# Substitutions in a minibinder against glycine cleavage system H protein

The target was the bacterial glycine cleavage system H protein.

Target sequence: MSQDMLEAIHDKFVFKVKQGYLYHWDECWIKEDGELLTIGITDFLQKTSGDVAFLELPEIGAEVEQSGKAGVIETIKATVDLISPASGMIKEVNSALEADPQFVNSEPYEAGWLFKIAPSKWEAEKNTLMKAEEYFPVMEEKIKQQVEK

Starting binder sequence: GPSPESDRAFAEEAKALIRLLVRRHGELLGSSKLEKKAAHRKIFRKLKREGERIGPSEEVFEKYARLFVSYFNRLRRVTPEGYREVLREAEAE

The two are predicted to dock like this:
């Protein structure tokens, strides 16, 4: 794909991890984006959860805590809590997803971004998150567990 | 477990719910986006409940759930003028 992706192939599926992002164990990614953090879900989560039917994104101005519930992702296969990977105030939500929630499936690291946070505890919280190279083997183990269980 | 009978029963129920989805959207064309979304979500949740009750194979469930979502995505974008074509396709399912 591009040189900024790590890839794992299992059966006929390619699972991607974008380099330069930070990753939370509950399958959210973070892009540092000036004063804000941009948040989305991983390619692994969207592939294993299936097509998105509904999104409940957080409200602008709401406060969230790291690992706290920020919203809901309802897919054909599951209803999944949307977890915030950082503490702070919601500053933006992706209004394009109102009409095109499938961007979460087709472009999880790009047009499929979900919300942006003005972080409140980032200095401390950043060090609890994984870089792409650290997340990649975690993703590979999750892929194995999905297949073998 | 799944059977040809449960697969067929779910396929028929899913097609009926797709038609209901599209007809309900037409009834709500003048309504707010929130009202449309709530109505669509209620029907989608009924599709999932019928899947649990009827017990189709995973393959058949996913086939019709994806078909349902494809209509849903089209309805999000459809103009009032384009709605008739979506309705005709849903009725032909």
């Amino acid at each position: 794909m591009s040189q900024d992706m790590l890839e794992a192939i299992h059966d006929k599926f390619v699972f991607k991890v974008k380099q330069g992002y930070l990753y939370h164990w509950d399958e959210c990614w973070i892009k540092e984006d000036g004063e804000l953090l941009t948040i989305g879900i991983t390619d692994f989560l969207q592939k294993t959860s299936g097509d998105v039917a509904f999104l409940e994104l957080p409200e602008i101005g709401a406060e969230v805590e790291q690992s706290g519930k920020a919203g809901v992702i309802e897919t054909i296969k599951a209803t999944v809590d949307l977890i915030s990977p950082a503490s702070g105030m919601i500053k933006e939500v992706n209004s394009a997803l109102e009409a095109d929630p499938q961007f979460v499936n087709s472009e999880p690291y790009e047009a499929g971004w979900l919300f942006k946070i003005a972080p409140s505890k980032w200095e401390a919280e950043k060090n609890t998150l994984m870089k792409a190279e650290e997340y990649f083997p975690v993703m590979e183990e999750k892929i194995k567990q999905q297949v073998e269980k | 477990g799944p059977s040809p009978e449960s697969d067929r029963a779910f396929a028929e129920e899913a097609k009926a719910l797709i038609r209901l989805l599209v007809r309900r959207h037409g009834e709500l064309l003048g309504s707010s986006k929130l009202e449309k979304k709530a109505a669509h979500r209620k029907i989608f949740r009924k599709l999932k409940r019928e899947g649990e009750r009827i017990g189709p194979s995973e393959e058949v469930f996913e086939k019709y759930a994806r078909l349902f979502v494809s209509y849903f995505n089209r309805l999000r974008r459809v103009t009032p003028e384009g709605y008739r074509e979506v309705l005709r396709e849903a009725e032909a399912e």

All structures and outcomes described here were computed, and none was confirmed by experiment.

Trial 1. Arg76Pro, in the binder's third helix, was predicted to impair binding, and the starting design was kept. The arginine had hydrogen-bonded to the backbone of target Ala53 and rested against target Ala99 and Pro101. Proline made no lasting contact with the target, and a new contact between binder Phe61 and target Ile76 did not make up the difference. The cost probably came from losing a long hydrogen-bonding side chain, although proline's tendency to disrupt helices may have added to it.

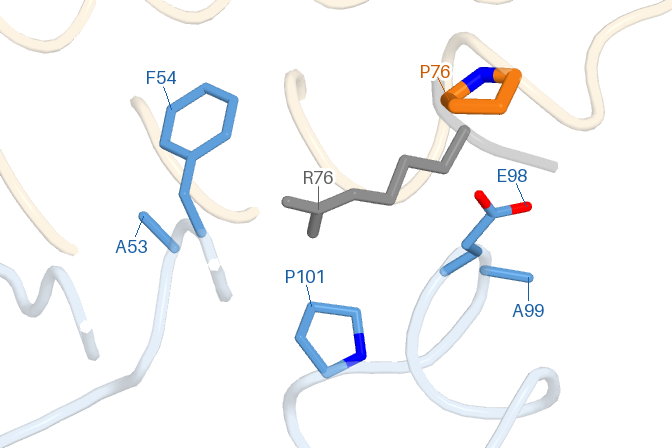
Arg76Pro is shown with target Ala53, Phe54, Glu98, Ala99 and Pro101, with the old side chain in gray, the new one in orange and the target's residues in blue. Dashes in these pictures mark polar contacts in a single prediction; the description keeps to bonds found in a majority of the models.

Trial 2. Val69Lys, also in the third helix, underperformed the starting design in silico and was dropped. Valine had only grazed target Val52, Ala53 and Ile76, whereas lysine hydrogen-bonded to the backbone of Val52. Contacts shifted along the binder's second helix as well: Arg41 traded packing against target Glu56 for Glu74, Phe44 lost touch with that glutamate, and Lys48 exchanged its salt bridge to it for a hydrogen bond to target Thr79. Accommodating a long, charged side chain may have unsettled the surrounding fit.

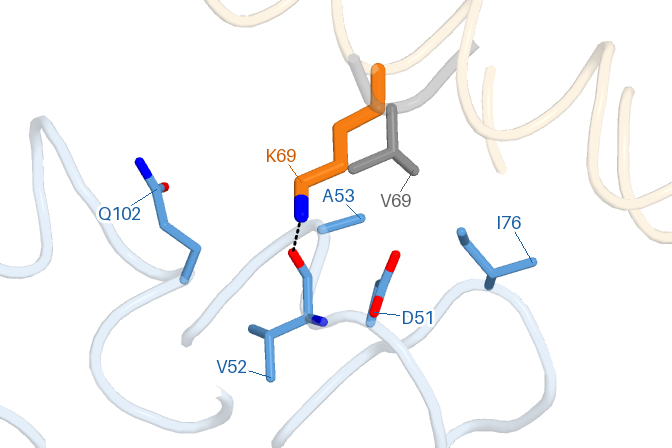
Val69Lys is shown with target Asp51, Val52, Ala53, Ile76 and Gln102.

Trial 3. Val69Gly was predicted to impair binding severely, so the starting design again stood. The variant could not be placed on the target with confidence, which left no new contacts to compare with valine's light ones. Glycine has no side chain and favors helices poorly, so it may have left a gap or loosened the third helix. Valine seemed to matter more than its faint contacts suggested.

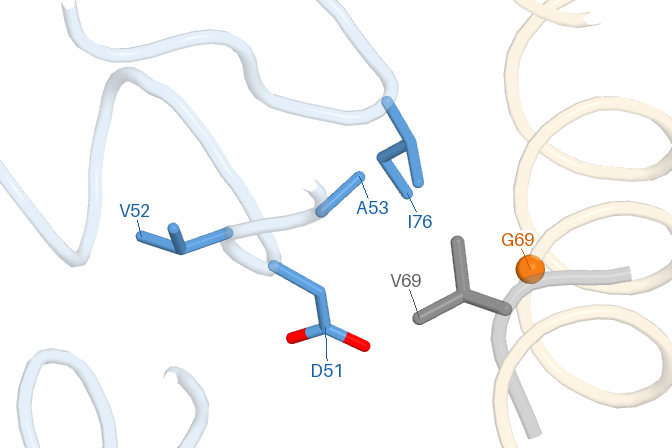
Val69Gly is shown with target Asp51, Val52, Ala53 and Ile76.

Trial 4. Arg77Lys, in the third helix, outperformed the starting design in silico and gave the best design so far. Arginine had formed a salt bridge with Asp100, in a loop of the target, and lysine formed one too. The smaller charged group of lysine may have met the carboxylate more comfortably, but the unchanged pairing did not itself explain the gain.

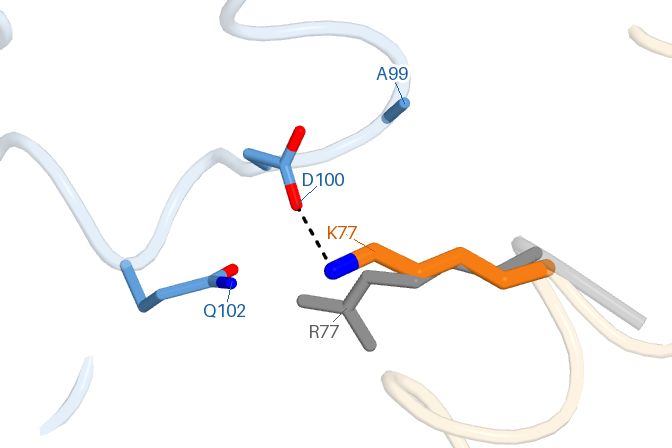
Arg77Lys is shown beside target Ala99, Asp100 and Gln102.

Trial 5. Glu12Arg, in the first helix, left predicted binding about the same as that of the best design so far and was not kept. Neither residue was in sustained contact with the target. Reversing a charge can matter greatly beside a charged partner, but this position apparently lay too far from the interface for that.

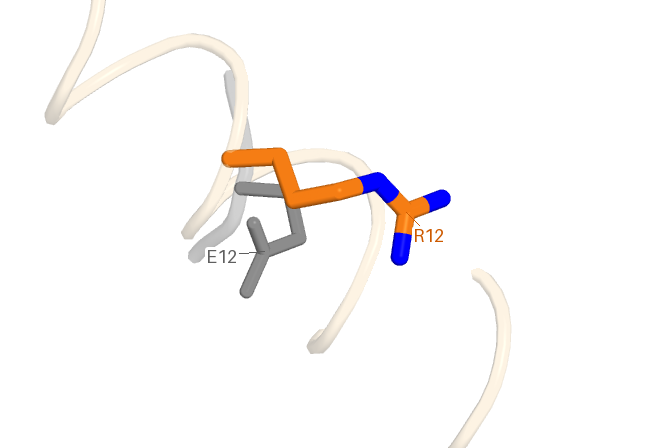
Glu12Arg is shown with no target residue close enough to be drawn.

Trial 6. Val69Met underperformed the best design so far in silico, and valine was retained. Where valine had brushed target Asp51, Val52, Ala53 and Ile76, methionine packed against Ala53 and Ile76, so closer contact brought no benefit. Together with the lysine and glycine results, this suggested that the position suited a compact side chain, one that occupied the space without the reach and flexibility of a long one.

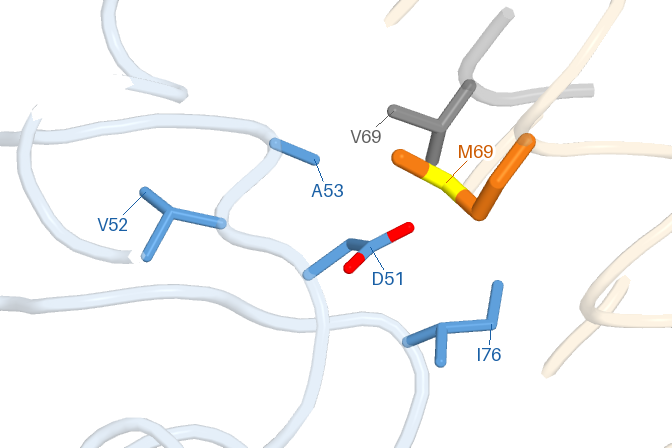
Val69Met is shown among target Asp51, Val52, Ala53 and Ile76.

Trial 7. Arg66Ser, in the third helix, was predicted to improve binding and was carried forward with Arg77Lys. In the preceding design, arginine had made only glancing contact with target Asp51 and Ile76. Serine hydrogen-bonded to Asp51, and binder Val69 now settled against the same aspartate. Although arginine might seem the natural partner for an acidic residue, a short hydroxyl side chain probably matched the distance to this target loop better.

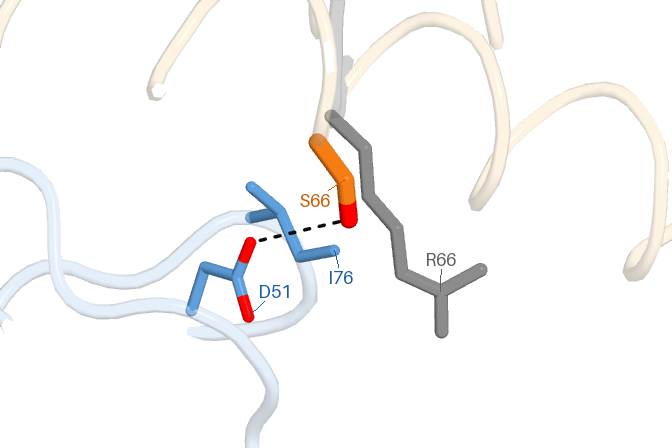
Arg66Ser is shown with target Asp51 and Ile76.

Trial 8. Glu62Asp, in the third helix, was predicted to impair binding relative to the best design so far and was set aside. Glutamate had lain against target Lys77 and formed a salt bridge with it, while aspartate only skimmed target Ile76 and Lys77. The charge was the same, but a side chain shorter by one methylene group apparently lacked the reach. A salt bridge gained between binder Lys48 and target Glu74 did not compensate.

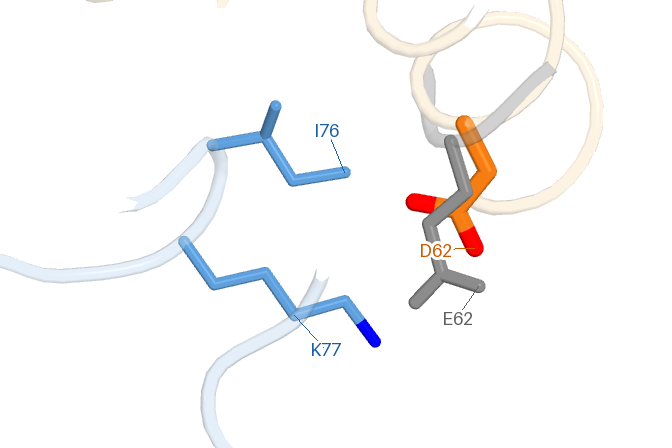
Glu62Asp is shown with target Ile76 and Lys77.

Trial 9. Glu58Trp, in the third helix, performed on a par with the best design so far in silico and was not adopted. Glutamate's salt bridge to target Lys77 gave way to packing of the tryptophan against that lysine. Binder Glu62 also lost its packing and salt bridge there, while binder Lys48 gained a salt bridge to target Glu74. The new contacts may have balanced the losses, which would imply that charge pairing was not the only way to engage target Lys77.

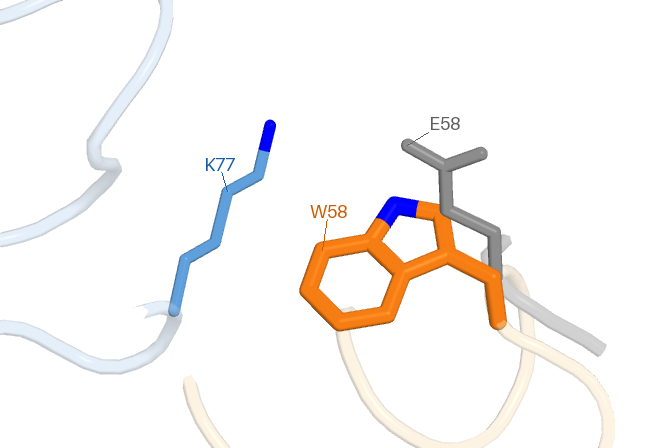
Glu58Trp is shown beside target Lys77.

Trial 10. Phe61Tyr, in the third helix, outperformed the best design so far in silico and joined Arg66Ser and Arg77Lys. Phenylalanine had scarcely reached target Ile76, but tyrosine both packed against it and hydrogen-bonded to its backbone. Elsewhere, binder Lys48 gained a hydrogen bond to target Thr79, and binder Phe44 lost contact with target Glu74. Loops often leave backbone groups free to pair, and the added hydroxyl probably used one to anchor the ring beside the isoleucine.

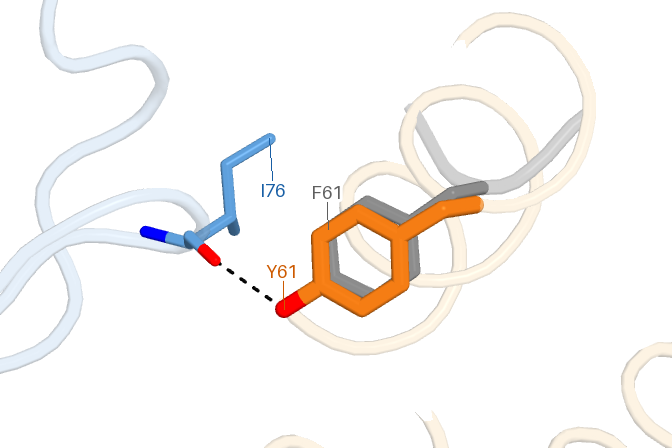
Phe61Tyr is shown beside target Ile76.

Trial 11. Leu29Met, in a loop of the binder, made no appreciable difference to predicted binding, and leucine stayed. Neither side chain engaged the target in a lasting way. An exchange between hydrophobic residues of similar size, outside the interface, presumably gave the complex little to respond to.

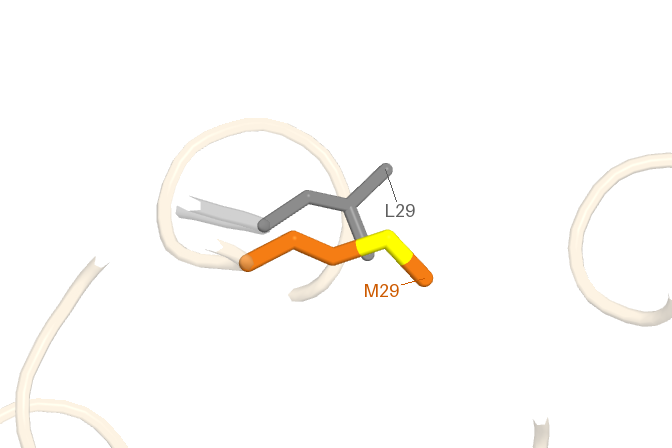
Leu29Met is shown with no target residue near enough to appear.

Trial 12. Ala65Phe, in the third helix, underperformed the best design so far by a wide margin in silico and was discarded. Both residues packed against target Ile76, but with phenylalanine the binder lost the packing of Tyr61 against that isoleucine, the packing of Phe44 against target Thr75 and the salt bridge from Glu58 to target Lys77. The ring probably acted as a wedge in a space suited to a methyl group, holding its neighbors away from the target.

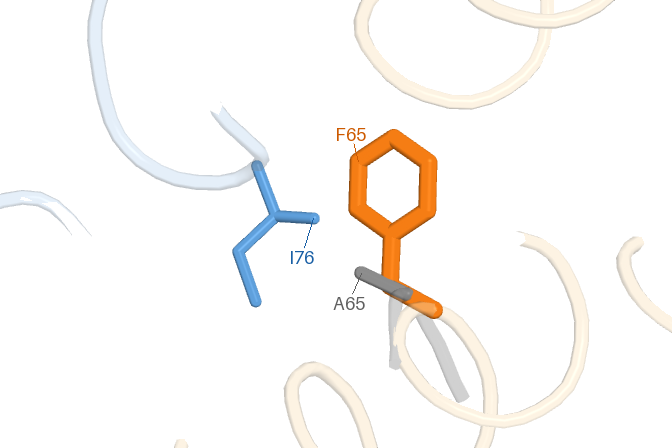
Ala65Phe is shown with target Ile76.

Trial 13. Lys37Arg, in the second helix, roughly matched the best design so far in silico and was not carried forward. Both side chains lay against target Phe54, and arginine added a hydrogen bond to the backbone of target Leu55. Lysine had made that same bond in the starting design, so either long, basic residue seemed able to serve along this target strand.

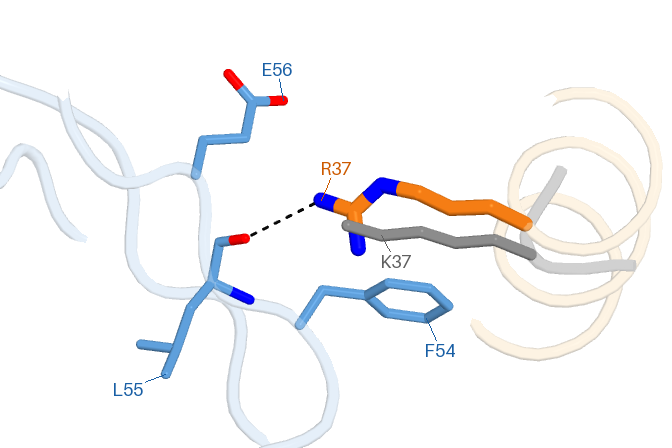
Lys37Arg is shown with target Phe54, Leu55 and Glu56.

Trial 14. Phe72Leu, in the third helix, was predicted to improve binding and became part of the best design so far. Leucine preserved the contacts that phenylalanine had made with target Ala53 and Phe54, and binder His40 regained the packing against Phe54 seen in the starting design. An aromatic ring was evidently not required here. The smaller aliphatic side chain may have covered the same hydrophobic patch while leaving its neighbors more room to settle.

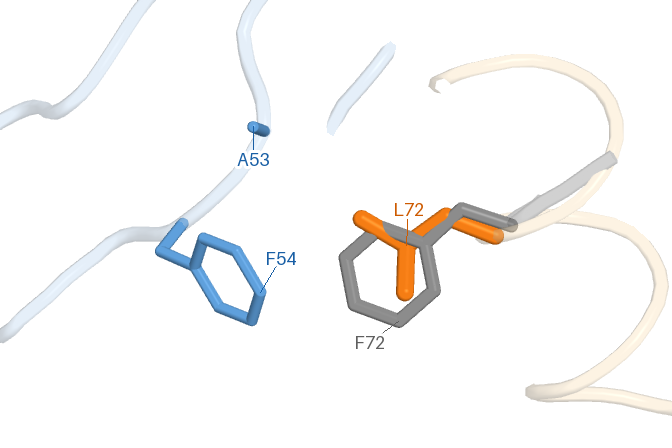
Phe72Leu is shown with target Ala53 and Phe54.

Trial 15. Phe44Ile, in the second helix, was predicted to impair binding, and phenylalanine was kept. The ring had spanned target Ala53, Phe54, Thr75 and Ile76, whereas isoleucine reached only Phe54. Binder Lys48 gained a salt bridge to target Glu74, which did not offset the loss. Hydrophobic character alone seemed insufficient, probably because a broad side chain was needed to bridge the two segments of the target.

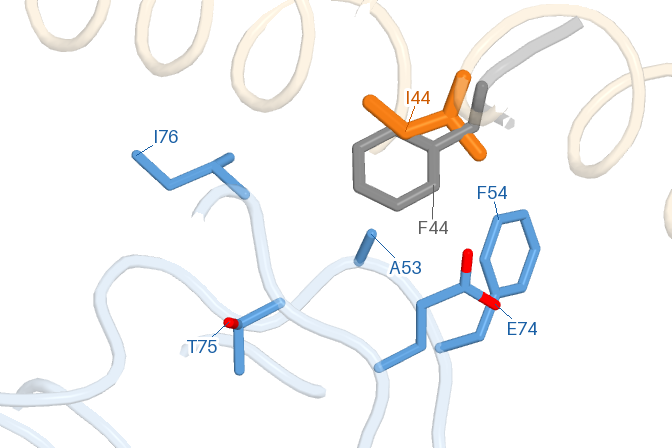
Phe44Ile is shown among target Ala53, Phe54, Glu74, Thr75 and Ile76.

Trial 16. His40Asp, in the second helix, left predicted binding essentially unchanged and was not retained. Aspartate rested against target Phe54, as histidine had done. That a charged carboxylate was tolerated beside this hydrophobic ring suggested a position at the rim of the interface, where the side chain could remain partly in water.

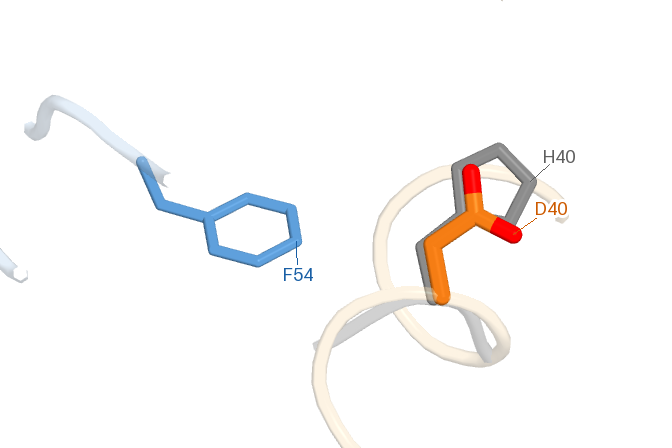
His40Asp is shown beside target Phe54.

Trial 17. His40Leu came out about level with the best design so far in silico, so histidine remained. Leucine made only marginal contact with target Phe54, against which histidine had packed. Since histidine, an acidic residue and a hydrophobic one all fared alike, this contact probably contributed little, and its return in trial 14 was unlikely to have been the main source of that gain.

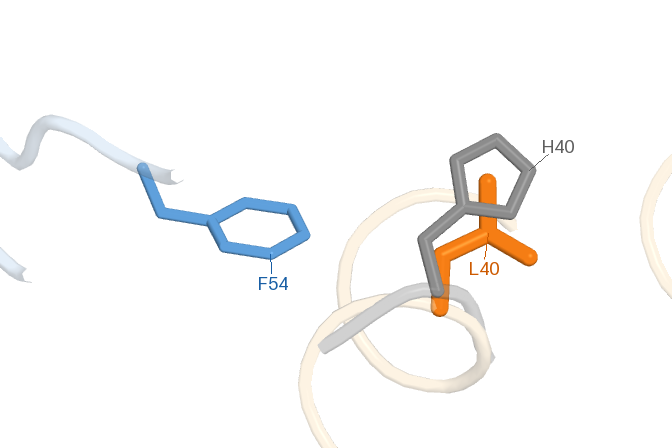
His40Leu is shown beside target Phe54.

The best design overall carried Phe61Tyr, Arg66Ser, Phe72Leu and Arg77Lys, all in the third helix. It far outperformed the starting design in silico, and its interface was predicted with confidence.

Final binder sequence: GPSPESDRAFAEEAKALIRLLVRRHGELLGSSKLEKKAAHRKIFRKLKREGERIGPSEEVYEKYASLFVSYLNRLRKVTPEGYREVLREAEAE

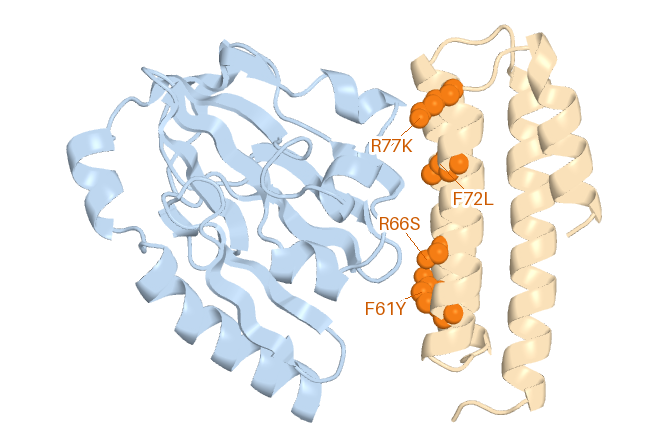
The whole final complex is shown with the target in pale blue, the binder in pale orange and the side chains that differ from the start as orange spheres.

The predictions favored a binder that covered target Ala53, Phe54 and Ile76 with well-sized side chains from its second and third helices. On the binder, this meant a broad aromatic ring at position 44, leucine in preference to phenylalanine at 72, a small alanine at 65 and a compact valine at 69. Tyrosine at 61 combined packing against target Ile76 with a hydrogen bond to its backbone.

Around that center, the predictions favored polar side chains of suitable length: a short serine at binder position 66 for target Asp51, glutamate at 62 for target Lys77, lysine at 77 for target Asp100, and arginine at 76 for the backbone of target Ala53 and the surface of Ala99 and Pro101. In the final model, binder Arg41 and Arg45 also formed salt bridges to target Glu74, and Arg41 another to target Glu56, while binder Lys48 bonded to the backbone of target Thr75, though these three positions were never varied. Binder positions 12, 29, 37, 40 and 58 tolerated the substitutions tried without benefiting from them.

The predictions disfavored bulk at binder position 65 and glycine at 69 most strongly. They also counted against long side chains at 69, proline at 76, and the smaller isoleucine at 44 or shorter aspartate at 62. An added contact was no guarantee of better predicted binding, which appeared to depend on each side chain reaching its partner without displacing its neighbors.